The target is the sulfur carrier protein ThiS from Paludibaculum.

Target sequence: MPIKVNGEDRIVPAGLNIRQLLAHLGLDSGRVAVELNREIVRKPDWESTAVESGASLEIVTFVGGGSR

Starting nanobody, numbered sequentially along the chain: QVQLVESGGGSVQAGGSLRLSCAASGQSLSRYEVGWFRQAPGKEREGVAALFDYGSSTYYADSVKGRFTVSLDNAKNTVYLQMNSLKPEDTALYYCAALRLVLDSSGTIKNENYWGQGTQVTVSA

Backbone model:
Amino acid sequence: MPIKVNGEDRIVPAGLNIRQLLAHLGLDSGRVAVELNREIVRKPDWESTAVESGASLEIVTFVGGGSR
Amino acid sequence: QVQLVESGGGSVQAGGSLRLSCAASGQSLSRYEVGWFRQAPGKEREGVAALFDYGSSTYYADSVKGRFTVSLDNAKNTVYLQMNSLKPEDTALYYCAALRLVLDSSGTIKNENYWGQGTQVTVSA
């Protein structure tokens, strides 16, 4: 299933919700924010939110690297 | 740091078969989600086939289901696309890609994606 993640093309399994997609991508679900098609989806809604073909996701971490 | 080289393209009559190869060097393809994309002149690039879960799960575009098969040979670090029952509509430049997300030292999520130069497939009526 083709999607965009952080501005780049990729192919992911069909039928995933946001939580499952993050697990597929190897991301720590406790440390990320997700925007689906320009709308923030909060963590309690991840399991009820399906990712469809052609979706655009922005996934960012809350981690501050070596600075405040 | 992964180099991908496609081969196996060419010209074939409709109904024929071709097998594309994508040989990787630098790192094992098992560390990436690996797939094939194609782009016909004047069209946007489209996803064709991909492997997930160390090759145990696959994706195929609806236009190629039942005709194309993607596979991975870990020992040769090579991904293949077997294309059967080819149609003129399959004419395109075919690219392999090795795709993953990584977390850099600053904690930023980055795409670590590598693409081949492409191999041409031409299917005549």
């Amino acid at each position: 299933m083709p999607i965009k993640v952080n501005g780049e093309d990729r192919i992911v399994p069909a039928g995933l919700n946001i939580r499952q997609l993050l697990a597929h991508l190897g991301l720590d679900s406790g440390r990320v924010a997700v925007e689906l098609n320009r709308e923030i989806v909060r963590k309690p809604d991840w399991e009820s939110t399906a990712v469809e073909s052609g979706a655009s996701l922005e996934i960012v971490t809350f981690v501050g690297g070596g600075s405040r | 740091q992964v180099q991908l080289v496609e081969s196996g393209g060419g010209s074939v009559q409709a109904g024929g078969s071709l097998r594309l190869s994508c040989a990787a060097s630098g790192q094992s393809l098992s560390r990436y989600e690996v797939g094939w994309f194609r782009q016909a002149p004047g069209k946007e690039r489209e996803g064709v086939a991909a492997l997930f879960d160390y090759g145990s799960s696959t994706y195929y575009a609806d236009s190629v289901k039942g005709r194309f098969t993607v596979s991975l040979d870990n020992a040769k670090n090579t991904v293949y696309l077997q294309m059967n029952s080819l149609k003129p509509e399959d004419t395109a430049l075919y690219y392999c890609a090795a795709l993953r997300l990584v977390l850099d030292s600053s904690g930023t999520i980055k795409n670590e994606n590598y693409w081949g130069q492409g191999t041409q497939v031409t299917v005549s009526a």

All structures and binding outcomes here were predicted, and none was measured in an experiment.

## Round 1: E33I and I109L

Consider E33I with I109L: relative to the starting design, predicted affinity fell sharply. The binder's E33, in CDR1, had rested against target H24, while I109, in CDR3, had nestled among target L27, I59, V60 and T61. The variant could not be placed reliably on the target. Losing the charge or reshaping a snug hydrophobic side chain could each have been responsible.

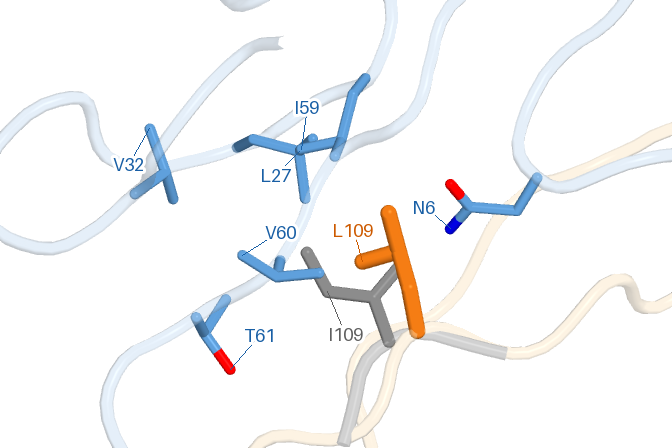
I109L beside target L27, I59, V60 and T61, with the old side chain gray, the new one orange and target residues blue. The close-ups each come from a single predicted structure, whose polar contacts are dashed; the text follows the consensus of the predictions, so the two can differ.

## Round 2: A50W and R100E

Applied to the running best, A50W and R100E disfavored predicted binding. The small A50 in CDR2 had sat against target I11, and R100 in CDR3 had only grazed target R10. No dependable bound structure emerged. Tryptophan may have been too bulky, though the charge reversal could also have mattered.

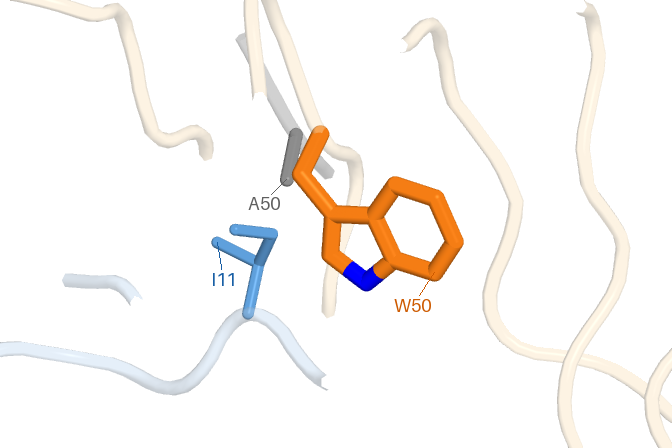
A50W next to target I11.

## Round 3: L99T

L99T was evaluated next, and the predicted effect was neutral. Leucine at this CDR3 position had leaned on target R10, whereas the shorter threonine just brushed D9 and R10. That packing apparently contributed little here, and the starting design remained the running best.

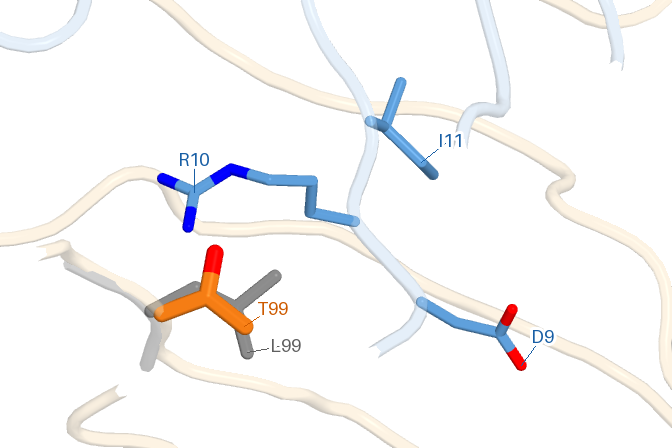
L99T near target D9, R10 and I11.

## Round 4: E33T and R100P

With E33T and R100P, the binder was predicted to grip the target less well, and its bound position was uncertain. Threonine may have fallen short of target H24, which E33 had reached. R100 had made little contact, but proline restricts the backbone and could have distorted CDR3.

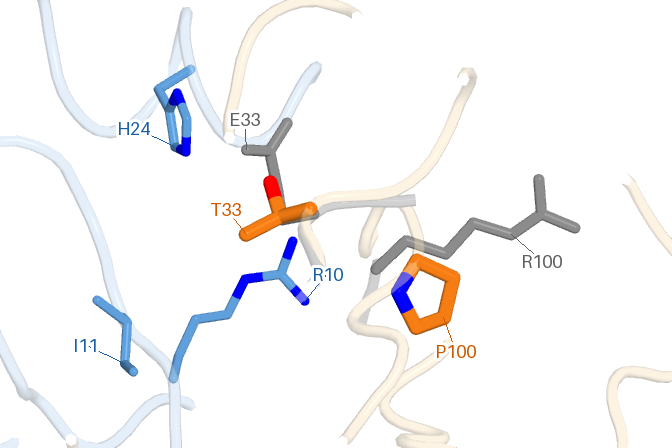
E33T and R100P with target R10, I11 and H24.

## Round 5: R100D and G107T

The R100D and G107T mutant showed diminished binding in the prediction. The backbone of G107, in CDR3, had formed a hydrogen bond with target T61. Without a trustworthy model of the new complex, any strain from a branched threonine could not be separated from the charge reversal near target R10.

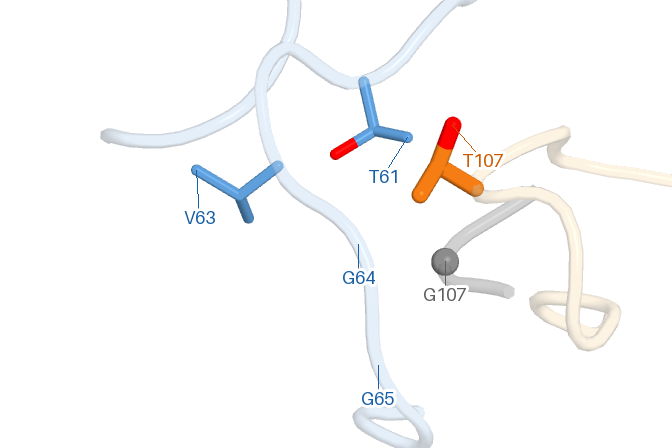
G107T alongside target T61, V63, G64 and G65.

## Round 6: G107D

Taken alone, G107D neither raised nor lowered predicted affinity appreciably. Aspartate kept the backbone hydrogen bond to target T61 and added a salt bridge with target R31, so glycine was not essential here. The new charge pair may have only repaid the cost of shedding water. The substitution was not kept.

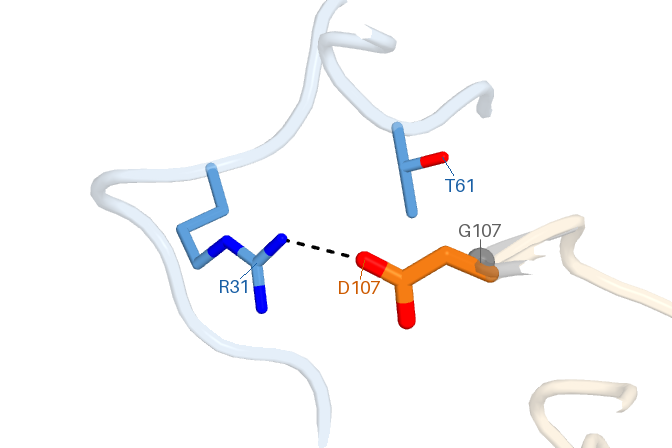
G107D with target R31 and T61.

## Round 7: A50Q and N111Y

Introduced together, A50Q and N111Y strongly disfavored modelled binding. N111, in CDR3, had hydrogen-bonded to the backbone of target V5 and N6 while lying against E8. The variant had no clear docking position. Tyrosine probably could not mimic that compact amide, and glutamine may have been too long and polar beside target I11.

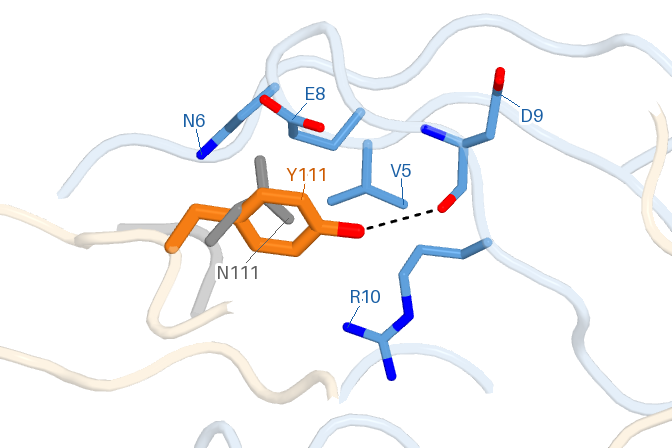
N111Y near target V5, N6 and E8.

## Round 8: N113R

When N113R was assessed, the computed verdict was strongly unfavorable. The binder's N113, in CDR3, had made a hydrogen bond to target E8. Arginine might seem a natural partner for that glutamate, yet no convincing complex was found. Its length, or repulsion from nearby target R10, may have outweighed any attraction.

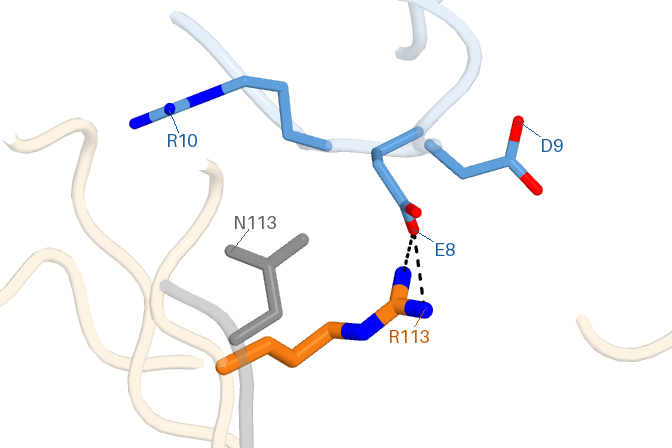
N113R beside target E8, D9 and R10.

## Round 9: R100A and L101Q

With R100A and L101Q, the expected grip on the target was far weaker. L101, in CDR3, had covered the hydrophobic target residues V5 and L25, a patch likely to suit polar glutamine poorly. However, the new contacts could not be established, and every variant that replaced R100 had fared worse, so that substitution also remained suspect.

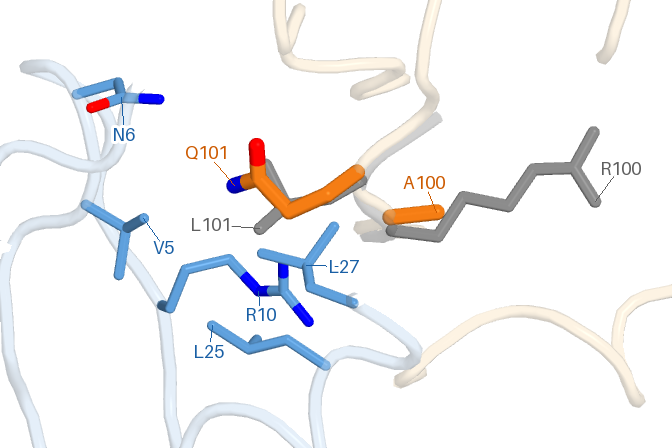
L101Q and R100A with target V5, R10, L25 and L27.

## Round 10: F52V and L101W

In the F52V and L101W mutant, predicted binding was greatly diminished. The ring of F52, in CDR2, had spanned target I11, V12, P13 and H24. Valine would cover less of that surface, while tryptophan might crowd target V5 and L25. The modelled complex was too uncertain to distinguish these explanations.

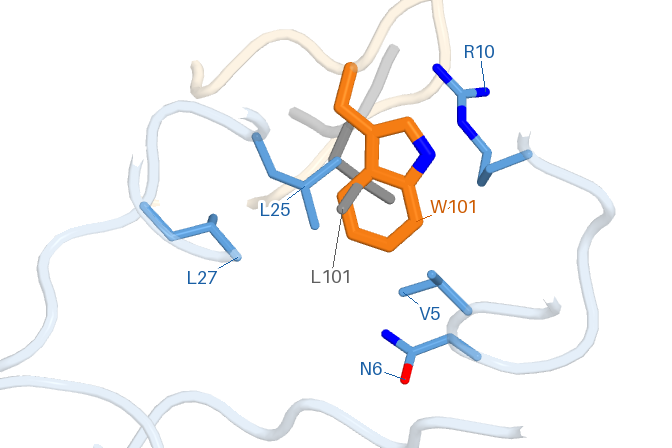
L101W among target V5, L25 and L27.

## Round 11: L103Y and S106E

Consider L103Y with S106E, both in CDR3: predicted affinity rose, and this design became the running best. L103 had only skimmed target T61. Tyrosine settled against L27 and T61 and hydrogen-bonded to the backbone of target D28, while the binder's L101 also gained contact with L27.

Meanwhile, position 106 lost its backbone hydrogen bond to target G65, and the glutamate found no lasting partner. Tyrosine, with a broad ring and a polar tip, looked the likelier source of the gain, although neither substitution was tested alone.

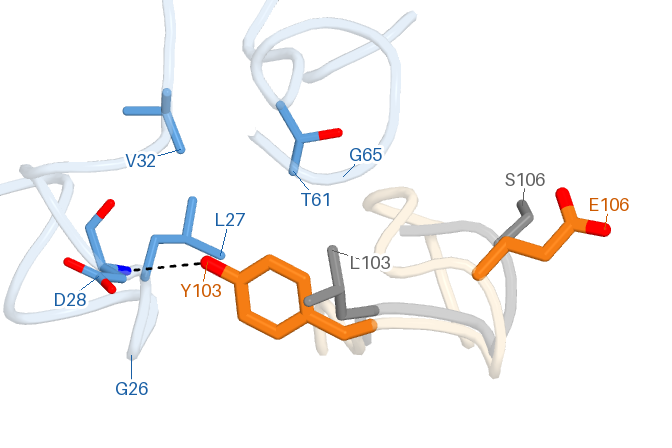
L103Y and S106E with target L27, D28, T61 and G65.

## Round 12: A50F and N111R

Added to the new running best, A50F and N111R heavily disfavored predicted binding and left no reliable bound arrangement. A50 had still touched target I11, and N111 had bonded to the backbone of target V5 and rested on E8. As in round 7, both side chains grew, suggesting crowding at one or both sites.

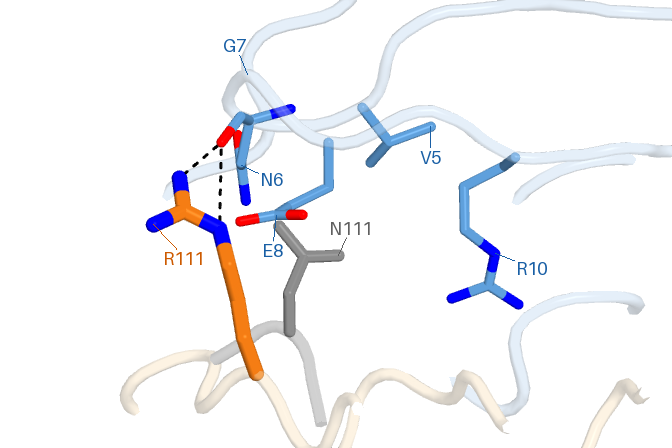
N111R near target V5, N6 and E8.

## Round 13: T108R and E112D

The CDR3 pair T108R and E112D was evaluated, and the prediction was favorable, so both were carried forward. Arginine, like threonine before it, only brushed target T61, and neither acid at position 112 held a steady target contact. The binder's N113 regained its hydrogen bond to target E8, which had lapsed in the running best. A subtle loop adjustment was possible, but the substituted residues' own contacts did not explain the gain.

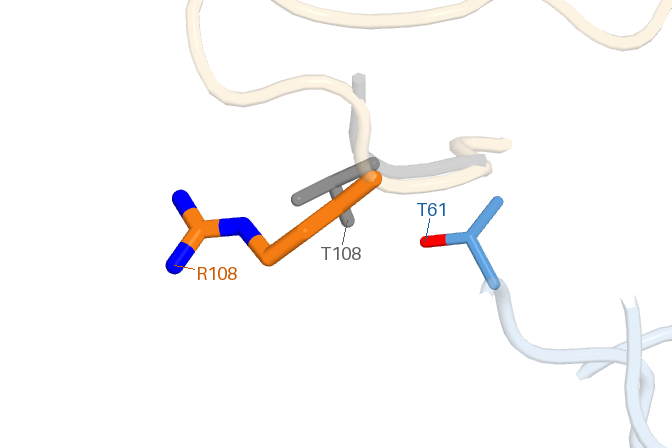
T108R beside target T61.

## Round 14: L99I and R108Y

With L99I and R108Y, the modelled binder held the target less well, and both were dropped. Isoleucine lay against target R10 as leucine had, and tyrosine traded a glancing touch on target T61 for packing against V63. These contacts offered no clear reason for the loss.

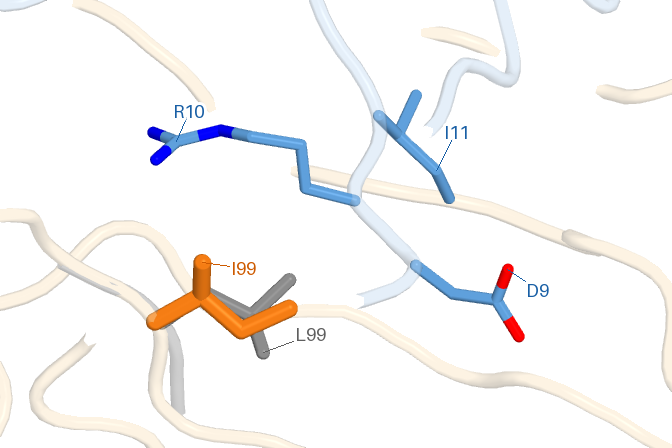
L99I near target D9, R10 and I11.

## Round 15: L99T

The L99T mutant showed enhanced predicted binding and became the running best. The same substitution had been neutral in round 3, when threonine scarcely reached target R10. This time it stayed packed against R10, suggesting that the intervening CDR3 substitutions had changed how a small polar residue fitted there.

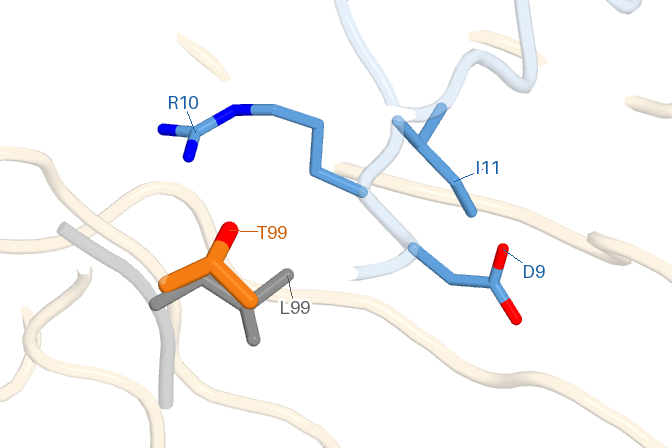
L99T with target D9, R10 and I11.

## Round 16: N113D

Relative to the running best, N113D lowered predicted affinity. Asparagine had hydrogen-bonded to target E8, whereas aspartate gained a salt bridge with target R10 but put a negative charge close to E8. Together with N113R, this suggested that either charge met an unfriendly neighbor here, a conflict the neutral amide avoided.

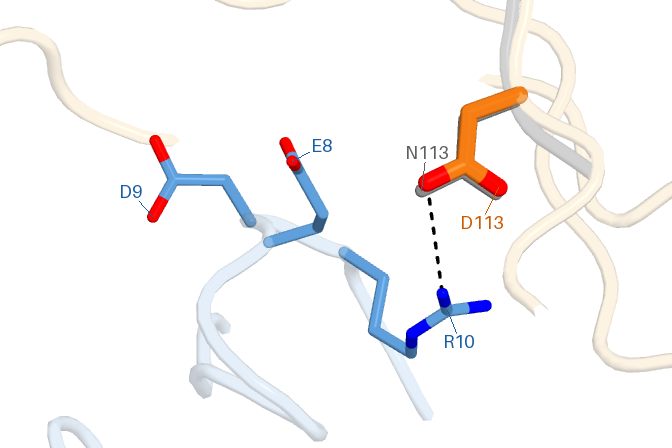
N113D beside target E8, D9 and R10.

## The resulting design

The best design came from round 15 and carried L99T, L103Y, S106E, T108R and E112D, all in CDR3. Its predicted binding was far better than that of the starting nanobody, with moderate confidence in the modelled interface.

Final sequence: QVQLVESGGGSVQAGGSLRLSCAASGQSLSRYEVGWFRQAPGKEREGVAALFDYGSSTYYADSVKGRFTVSLDNAKNTVYLQMNSLKPEDTALYYCAATRLVYDSEGRIKNDNYWGQGTQVTVSA

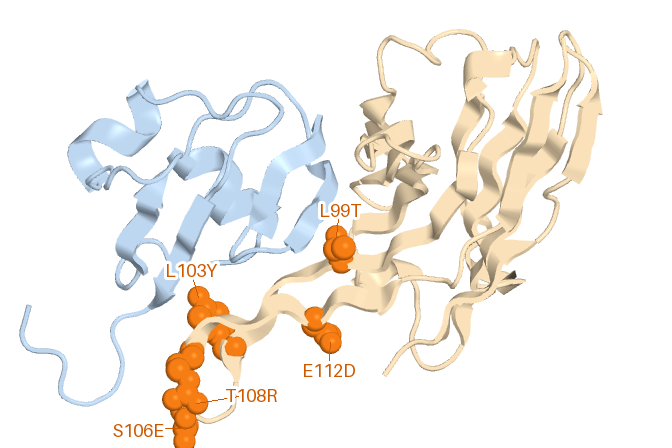
The whole final complex, with the target pale blue, the binder pale orange and side chains that differ from the start as orange spheres.

## What ThiS wants from a binder

The predictions favored hydrophobic CDR3 side chains around target L27: L101 also reached V5 and L25, and I109 covered I59, V60 and T61. Y103 extended that cluster and added a hydrogen bond to the target backbone at D28. Around target I11, the preferred designs kept a small A50 and the aromatic F37, F52 and Y59, although F37 and Y59 were never varied.

Along the target's polar stretch, the models favored compact, neutral binder residues: N111 against the backbone of V5 and N6, N113 at E8 and, in the final loop, T99 at R10. Salt bridges joined binder E33 to target R10 and the unvaried framework residue R45 to target D9, while the backbone of binder G107 bonded to target T61.

The clearest thing to avoid was a charge at binder position 113. The predictions also argued against enlarging A50 or N111 and against replacing E33, F52, R100, L101 or I109, though that evidence came only from paired substitutions. An extra salt bridge was not enough to improve predicted binding at either position 107 or 113.